# Tuning a nanobody against ribosome hibernation promoting factor

The starting design is a nanobody (VHH) modelled against the β-sheet of ribosome hibernation promoting factor from Aeoliella. All structures and binding outcomes here are computational estimates, and none has been measured.

Target: MQVRVSTRHGHLSEASKEKITKKVEKLRRLFDRLNDIQVVVDLKDEHNPIVEVQASAEKAKDFVASEKSTEMMAALDLVLDKLEKQLRRYKEKVVERHRDRDREGRQAESEYTADEEE

Starting nanobody: QVQLVETGGGLVQPGGSLRLSCTASGFTFSHHHMTWYRQAPGKQRELVAVISPIIGVANYTDSVRGRFTISRDNTKNMVYLQMNSLKPEDTAVYYCNVEGSGSWGQGTQVTVSS

Co-folded model of the target and the binder:
């Protein structure tokens, strides 16, 4: 599994990038077919960083979530919680292969409810 | 307050193409997922496409995958929907929306008819 960490409108130390990498590696326990994780931290507002994570797997859709917080690592935790929910839902649908309509409906709905908390 | 203005709809023959645009204001556009929905007469509003705010990862409902492309321009606060290979089943009013918002624009009518 390849993990890439980058920034927009700012800079992260190598220590911060390593900390992010270690935290996102835990997603492999939830879905071992993950082959690529991209993390982008947007620092346009230094006081409210936004973290977005894209997780990719072979023969699966891309999983994506984003969150903002006053703390970068807190935003990352929120993103990982959203991705965990998406990965669990996807795994359930793969087990029930003859329910493709239900998987499509749940996938679309989950992306809309990703930010249901205000 | 959130304002969403959809344009670019019209009448087109099956197999044709249209490009929808959405101008958004009243929120920090670059921080939010943007979506396209559609609503056919007598049906509930349904998801068409969503695009993530930073990386620009797109996801689509299966009925449009491979035919429609969502994109965004964070410098202009715009989101787009390129619709190719249009079918009569795509006939609907199309709306853009921002995640977590209860605000809707007037939409733009797309009619696919021979």
């Amino acid at each position: 599994m390849q993990v890439r960490v980058s920034t927009r409108h700012g800079h992260l130390s190598e220590a911060s990038k390593e900390k992010i990498t270690k935290k996102v590696e835990k997603l492999r326990r939830l879905f071992d077919r993950l082959n690529d994780i991209q993390v982008v931290v947007d620092l346009k507002d230094e006081h409210n960083p936004i973290v977005e994570v894209q997780a990719s797997a072979e023969k699966a859709k891309d999983f994506v979530a984003s969150e903002k917080s006053t703390e970068m690592m807190a935003a990352l935790d929120l993103v990982l919680d959203k991705l965990e929910k998406q990965l669990r839902r996807y795994k359930e649908k793969v087990v029930e292969r003859h329910r493709d309509r239900d998987r499509e409906g749940r996938q679309a709905e989950s992306e809309y409810t990703a930010d249901e908390e205000e | 307050q959130v304002q969403l203005v959809e344009t670019g709809g019209g009448l087109v023959q099956p197999g044709g193409s249209l490009r929808l645009s959405c101008t958004a204001s009243g929120f920090t556009f670059s921080h939010h997922h943007m979506t396209w929905y559609r609503q056919a007469p007598g049906k509930q509003r349904e998801l068409v496409a969503v695009i993530s705010p930073i990386i620009g990862v797109a996801n689509y409902t299966d009925s449009v995958r491979g035919r429609f492309t969502i994109s965004r321009d964070n410098t202009k606060n715009m989101v787009y929907l390129q619709m190719n290979s249009l079918k009569p089943e795509d006939t609907a009013v199309y709306y853009c929306n921002v995640e977590g918002s209860g605000s809707w624009g007037q939409g733009t009518q797309v009619t696919v008819s021979s």

Residues are numbered sequentially along each chain, without an antibody numbering scheme. The binder's CDR2 loop lies across the sheet: S52 hydrogen-bonds to target E52, P53 rests on target S66, I54 and I55 cover the area around target V40, and V57 meets target Q54 and V64. In CDR1, H31 touches target I50, while framework L47 lies against target Y112. Binder D62 and E99 sit near like charges, target E104 and D115 respectively.

Each mutant is made from, and compared with, the best design so far, called the baseline.

## 1. I54L

The I54L mutant shows essentially unchanged predicted binding. Leucine keeps the backbone hydrogen bonds to target R8 and E52 and still covers target V40, D42 and I50. The pose shifts, giving up packing against target R8 and between binder L47 and target Y112, apparently at little cost. The starting design remains the baseline.

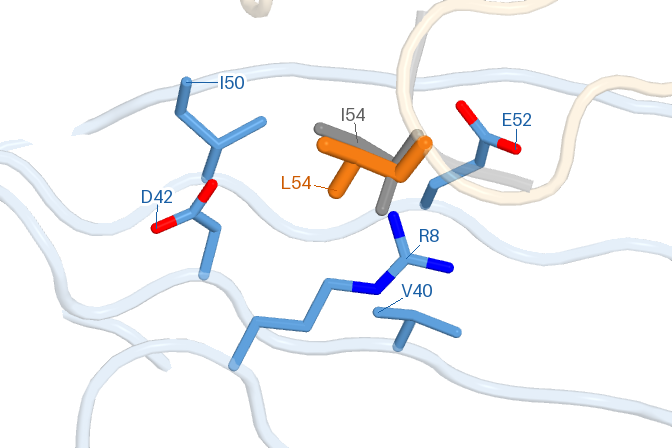
I54L beside target R8, V40, D42, I50 and E52, with the old side chain gray, the new one orange and target residues blue. Throughout, dashed lines are the polar contacts of just the one model drawn; the text follows the consensus of the predictions, so the two can differ.

## 2. S52R

S52R is expected to leave the nanobody binding far less tightly. Serine hydrogen-bonds to target E52 and sits against target V64, whereas the mutant cannot be placed reliably. Arginine could in principle pair with the glutamate, but it is probably too long for this space. The substitution is dropped.

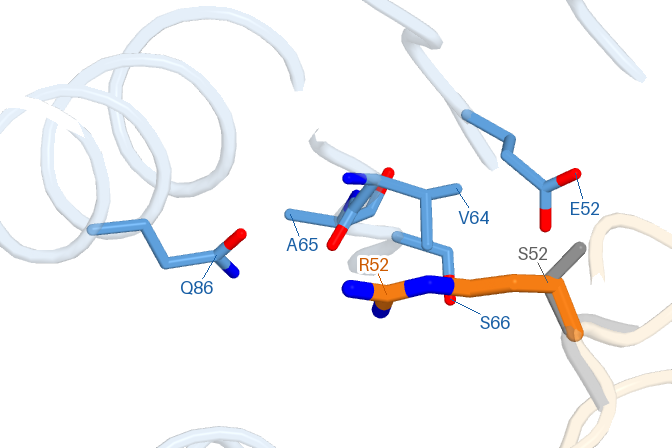
S52R laid onto the baseline pose, near target E52, V64 and S66.

## 3. S52A

For S52A, the prediction is a large impairment, again with no dependable pose. Alanine is small, so crowding is an unlikely cause. It lacks the hydroxyl of serine, which suggests that the hydrogen bond to target E52 matters. Serine stays.

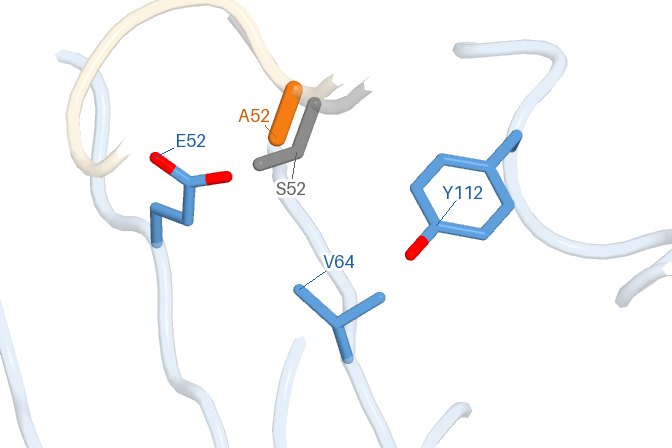
S52A with target E52, V64 and Y112.

## 4. T28S/F29S/I54L/I55M

T28S/F29S/I54L/I55M seems to help modelled binding and becomes the baseline. Binder positions 28 and 29 make no lasting target contact before or after, and L54 behaves as it does alone. M55 retains the backbone hydrogen bond to target E52, leaves target Q38 and reaches target V53 and Q54, as a long, flexible side chain can.

The pose also shifts, bringing binder H33 onto target A65 and binder E99 into a salt bridge with target K82. No single substitution can be credited with the gain.

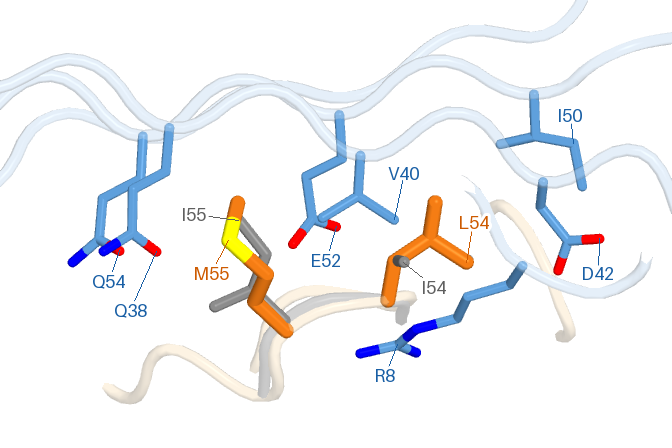
I54L/I55M with target Q38, V40, E52 and Q54.

## 5. H33L

H33L is predicted to be strongly beneficial for binding relative to the baseline, and it is carried forward. Histidine lies against target A65, while leucine only grazes target V64 and A65, so the local contacts do not explain the size of the gain. The nanobody shifts, and its N59 gains a hydrogen bond to the backbone of target D62. Replacing the polar ring may let it settle better on the sheet.

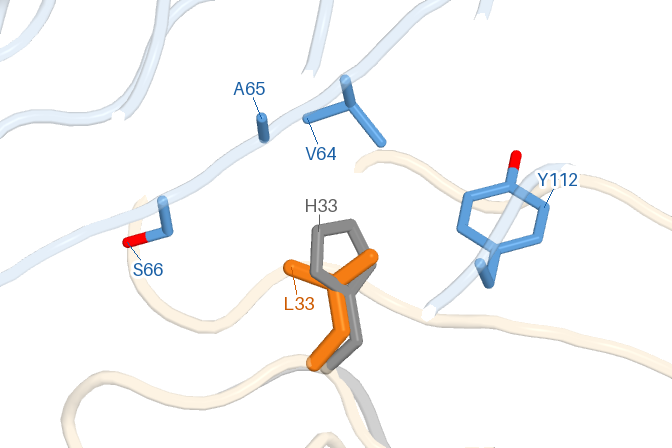
H33L with target V64, A65, S66 and Y112.

## 6. S30Y

The S30Y mutant shows about the same computed binding. Serine only brushes target I50, whereas tyrosine lies against target I50 and D42 and hydrogen-bonds to the latter. Added contact need not bring a net gain, perhaps because these polar groups must first shed water. The baseline stands.

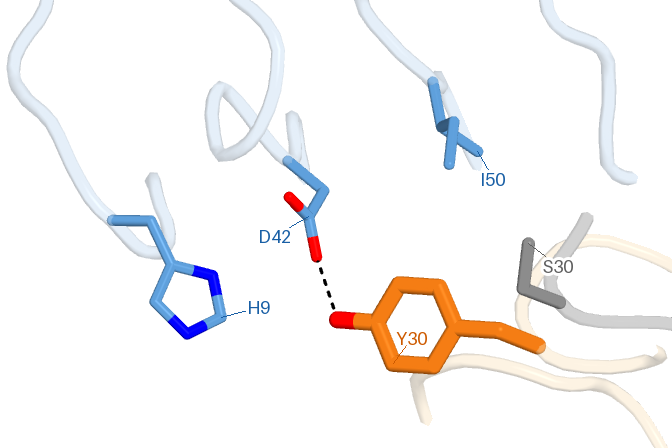
S30Y with target H9, D42 and I50.

## 7. H31L/E99A/G100Y/G102N

H31L/E99A/G100Y/G102N is expected to leave the nanobody binding much more weakly and is discarded. In the baseline, binder H31 rests on target I50 and K68, binder E99 pairs with target K82, and neither glycine has a persistent contact. The mutant has no reliable pose. Losing the salt bridge or stiffening CDR3 could be responsible, but the effects cannot be separated.

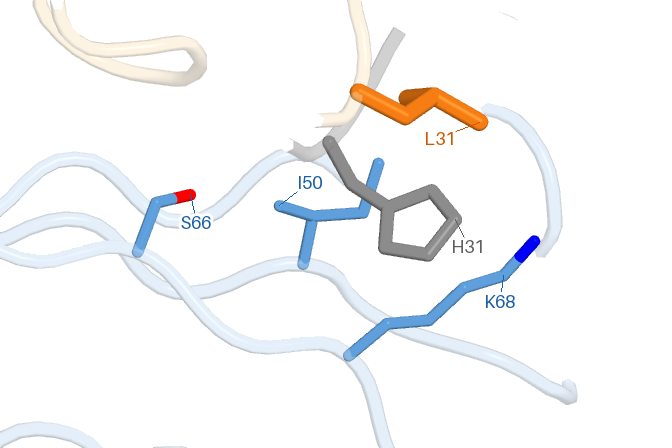
H31L laid onto the baseline pose, near target I50, S66 and K68.

## 8. L54I/G102S

For L54I/G102S, the prediction is a wash. Isoleucine regains packing against target R8 and keeps the backbone hydrogen bonds, while S102 just reaches target A114. Together with the first mutant, this suggests that either aliphatic isomer suits binder position 54. The baseline keeps L54 and G102.

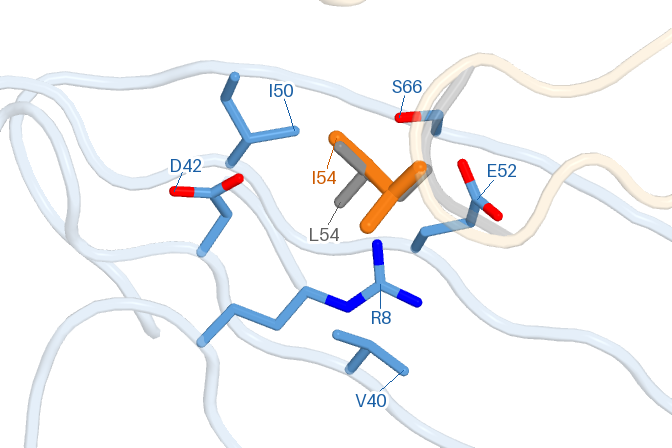
L54I with target R8, V40, D42, I50 and E52.

## 9. S30T/N59I

S30T/N59I appears to improve predicted binding, and both substitutions enter the baseline. Binder position 30 loses its faint touch on target I50. At binder position 59, the hydrogen bond to the backbone of target D62 gives way to packing against target D62, F63, V64 and Y112. Isoleucine plausibly suits this largely nonpolar patch better than asparagine does, although neither substitution is tested alone.

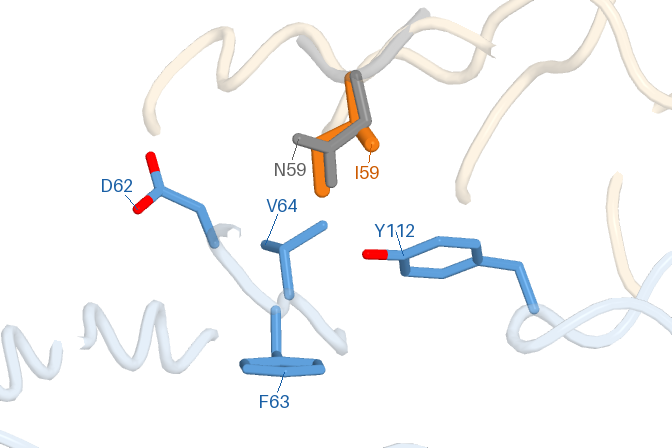
N59I with target D62, F63, V64 and Y112.

## 10. S52W

S52W is predicted to be severely detrimental to binding and is not kept. No credible pose emerges. Tryptophan removes the hydroxyl that suits target E52 and puts a large ring where serine fits against target V64, so both lost bonding and crowding are plausible.

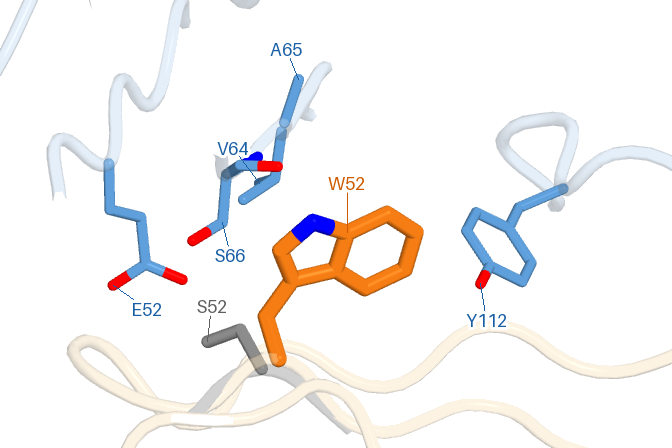
S52W with target E52, V64, A65 and S66.

## 11. S52T/M55L/G100Q/S103F

The S52T/M55L/G100Q/S103F mutant shows far poorer predicted binding, with no trustworthy pose, and is dropped. In the baseline, S52 and M55 both engage target E52, while G100 and S103 have no regular target partner. Threonine keeps a hydroxyl, but its extra methyl group may disturb the bond geometry. That would fit the other results at binder position 52, though the accompanying substitutions could also be responsible.

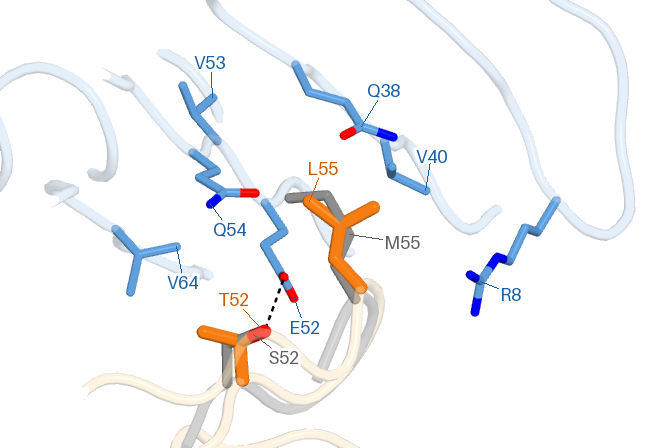
S52T/M55L with target V40, E52, V53, Q54 and V64.

## 12. I59F/E99Y/G100N/S101R

I59F/E99Y/G100N/S101R is expected to leave the nanobody holding the target far less tightly. F59 loses the contact isoleucine makes with target F63, and binder V57 comes off target V64. Y99 exchanges the salt bridge to target K82 for a hydrogen bond to the backbone of target E111 and packing against target E111 and Y112. Binder N100 meets target E116, and binder R101 skims target A114.

New contacts with this probably flexible target loop may be poor compensation for those lost on the sheet and helix. The baseline is retained.

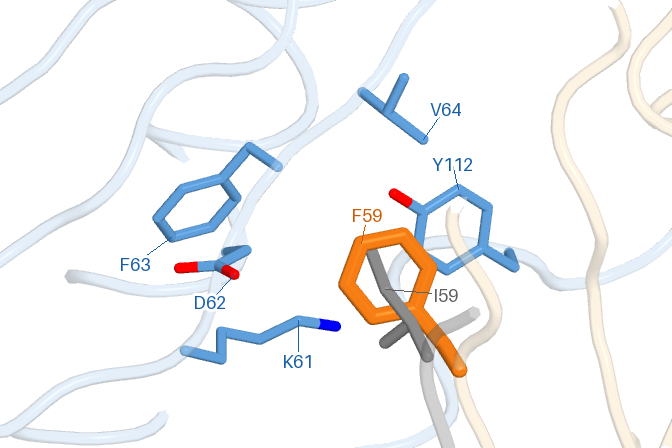
I59F with target D62, F63, V64 and Y112.

## 13. H31Q

For H31Q, the computed result is little change in binding. Glutamine stays against target I50 but loses histidine's contact with target K68, which therefore looks dispensable. Binder R65 also comes near the like charge of target K61. H31 stays in the baseline.

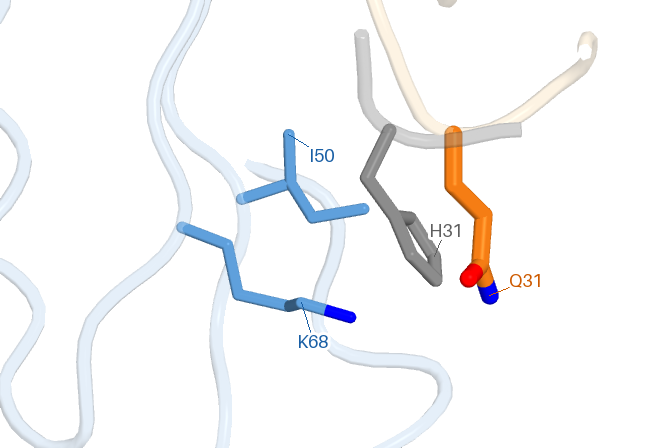
H31Q with target I50 and K68.

## 14. P53S

P53S seems to hurt modelled binding and is set aside. Proline presses against target E52 and S66, whereas serine replaces that packing with a backbone hydrogen bond to target E52. Binder H31 gains a backbone hydrogen bond to target S66, yet the new bonds do not make up the loss. The proline ring probably both fills space and holds CDR2 in shape.

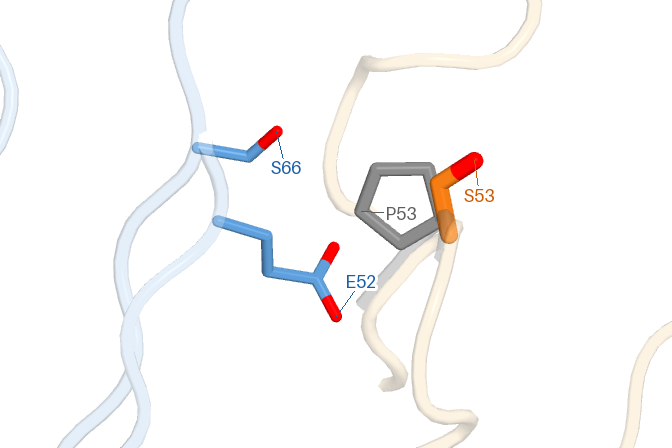
P53S with target E52 and S66.

## 15. I59H

I59H is predicted to be detrimental to binding relative to the baseline. Histidine hydrogen-bonds to target K61 and still touches target Y112, but it leaves target D62, F63 and V64. Binder L54 also loses contact with target V40. This single substitution supports the inference that the patch prefers aliphatic packing to a polar side chain, and I59 is retained.

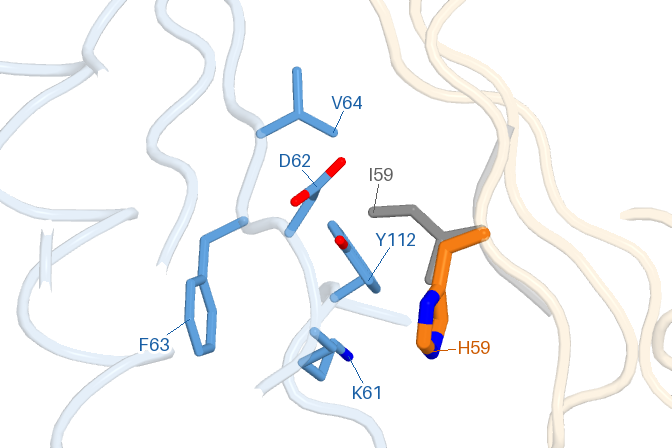
I59H with target K61, D62, F63, V64 and Y112.

## 16. L54S/I59G/E99I/G102W

The L54S/I59G/E99I/G102W mutant shows much poorer computed binding and cannot be placed with confidence. It strips away the side chains that cover target V40 and I50 and target F63 and V64, removes the charge paired with target K82, and adds bulk to CDR3. Any of these could contribute, and none is carried forward.

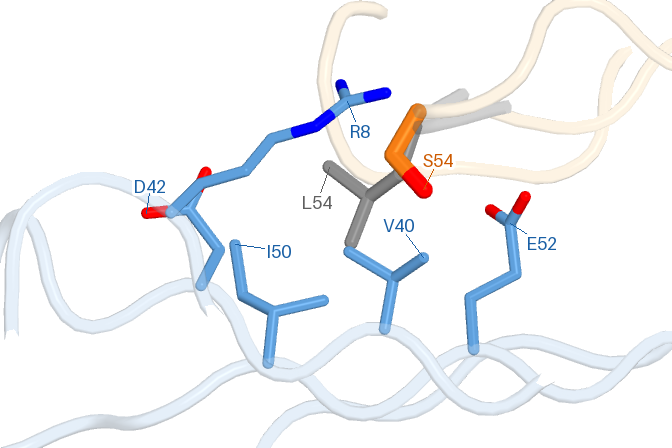
L54S laid onto the baseline pose, near target R8, V40, D42, I50 and E52.

## The resulting design and what the target wants

The best design is mutant 9, which carries T28S/F29S/S30T/H33L/I54L/I55M/N59I relative to the start. It is predicted to bind far better than the starting nanobody, and its interface is modelled with confidence.

Final nanobody: QVQLVETGGGLVQPGGSLRLSCTASGFSSTHHLMTWYRQAPGKQRELVAVISPLMGVAIYTDSVRGRFTISRDNTKNMVYLQMNSLKPEDTAVYYCNVEGSGSWGQGTQVTVSS

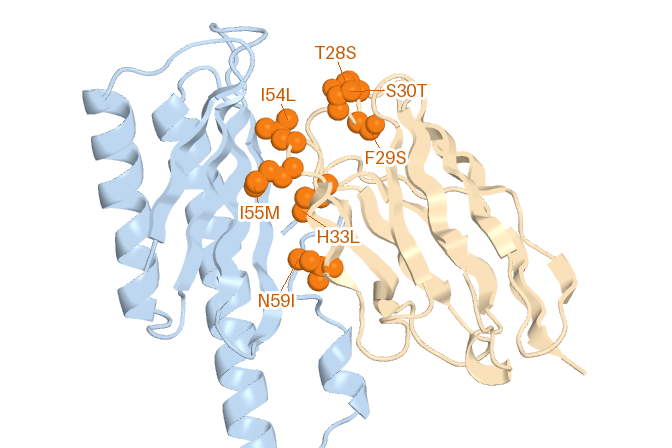
The final complex, with the target pale blue, the binder pale orange and side chains that differ from the start as orange spheres.

The predictions favor a binder whose CDR2 carries the interface across the target's sheet. At its center, binder S52 and the backbone at positions 54 and 55 hydrogen-bond to target E52, with proline preferred to serine at binder position 53. Nonpolar binder side chains surround this polar anchor: leucine or isoleucine at 54, methionine at 55, valine at 57 and isoleucine at 59, although M55 is never tested alone and V57 is never varied.

Outside CDR2, the predictions strongly favor leucine over histidine at binder position 33 and tolerate tyrosine at 30 or glutamine at 31. The salt bridge from binder E99 to target K82 looks worth keeping, though it is only ever removed alongside other substitutions. The predictions argue against replacing binder S52, whether with a smaller or a larger residue, and against trading close packing on the sheet for extra hydrogen bonds or contacts with the target's terminal loop.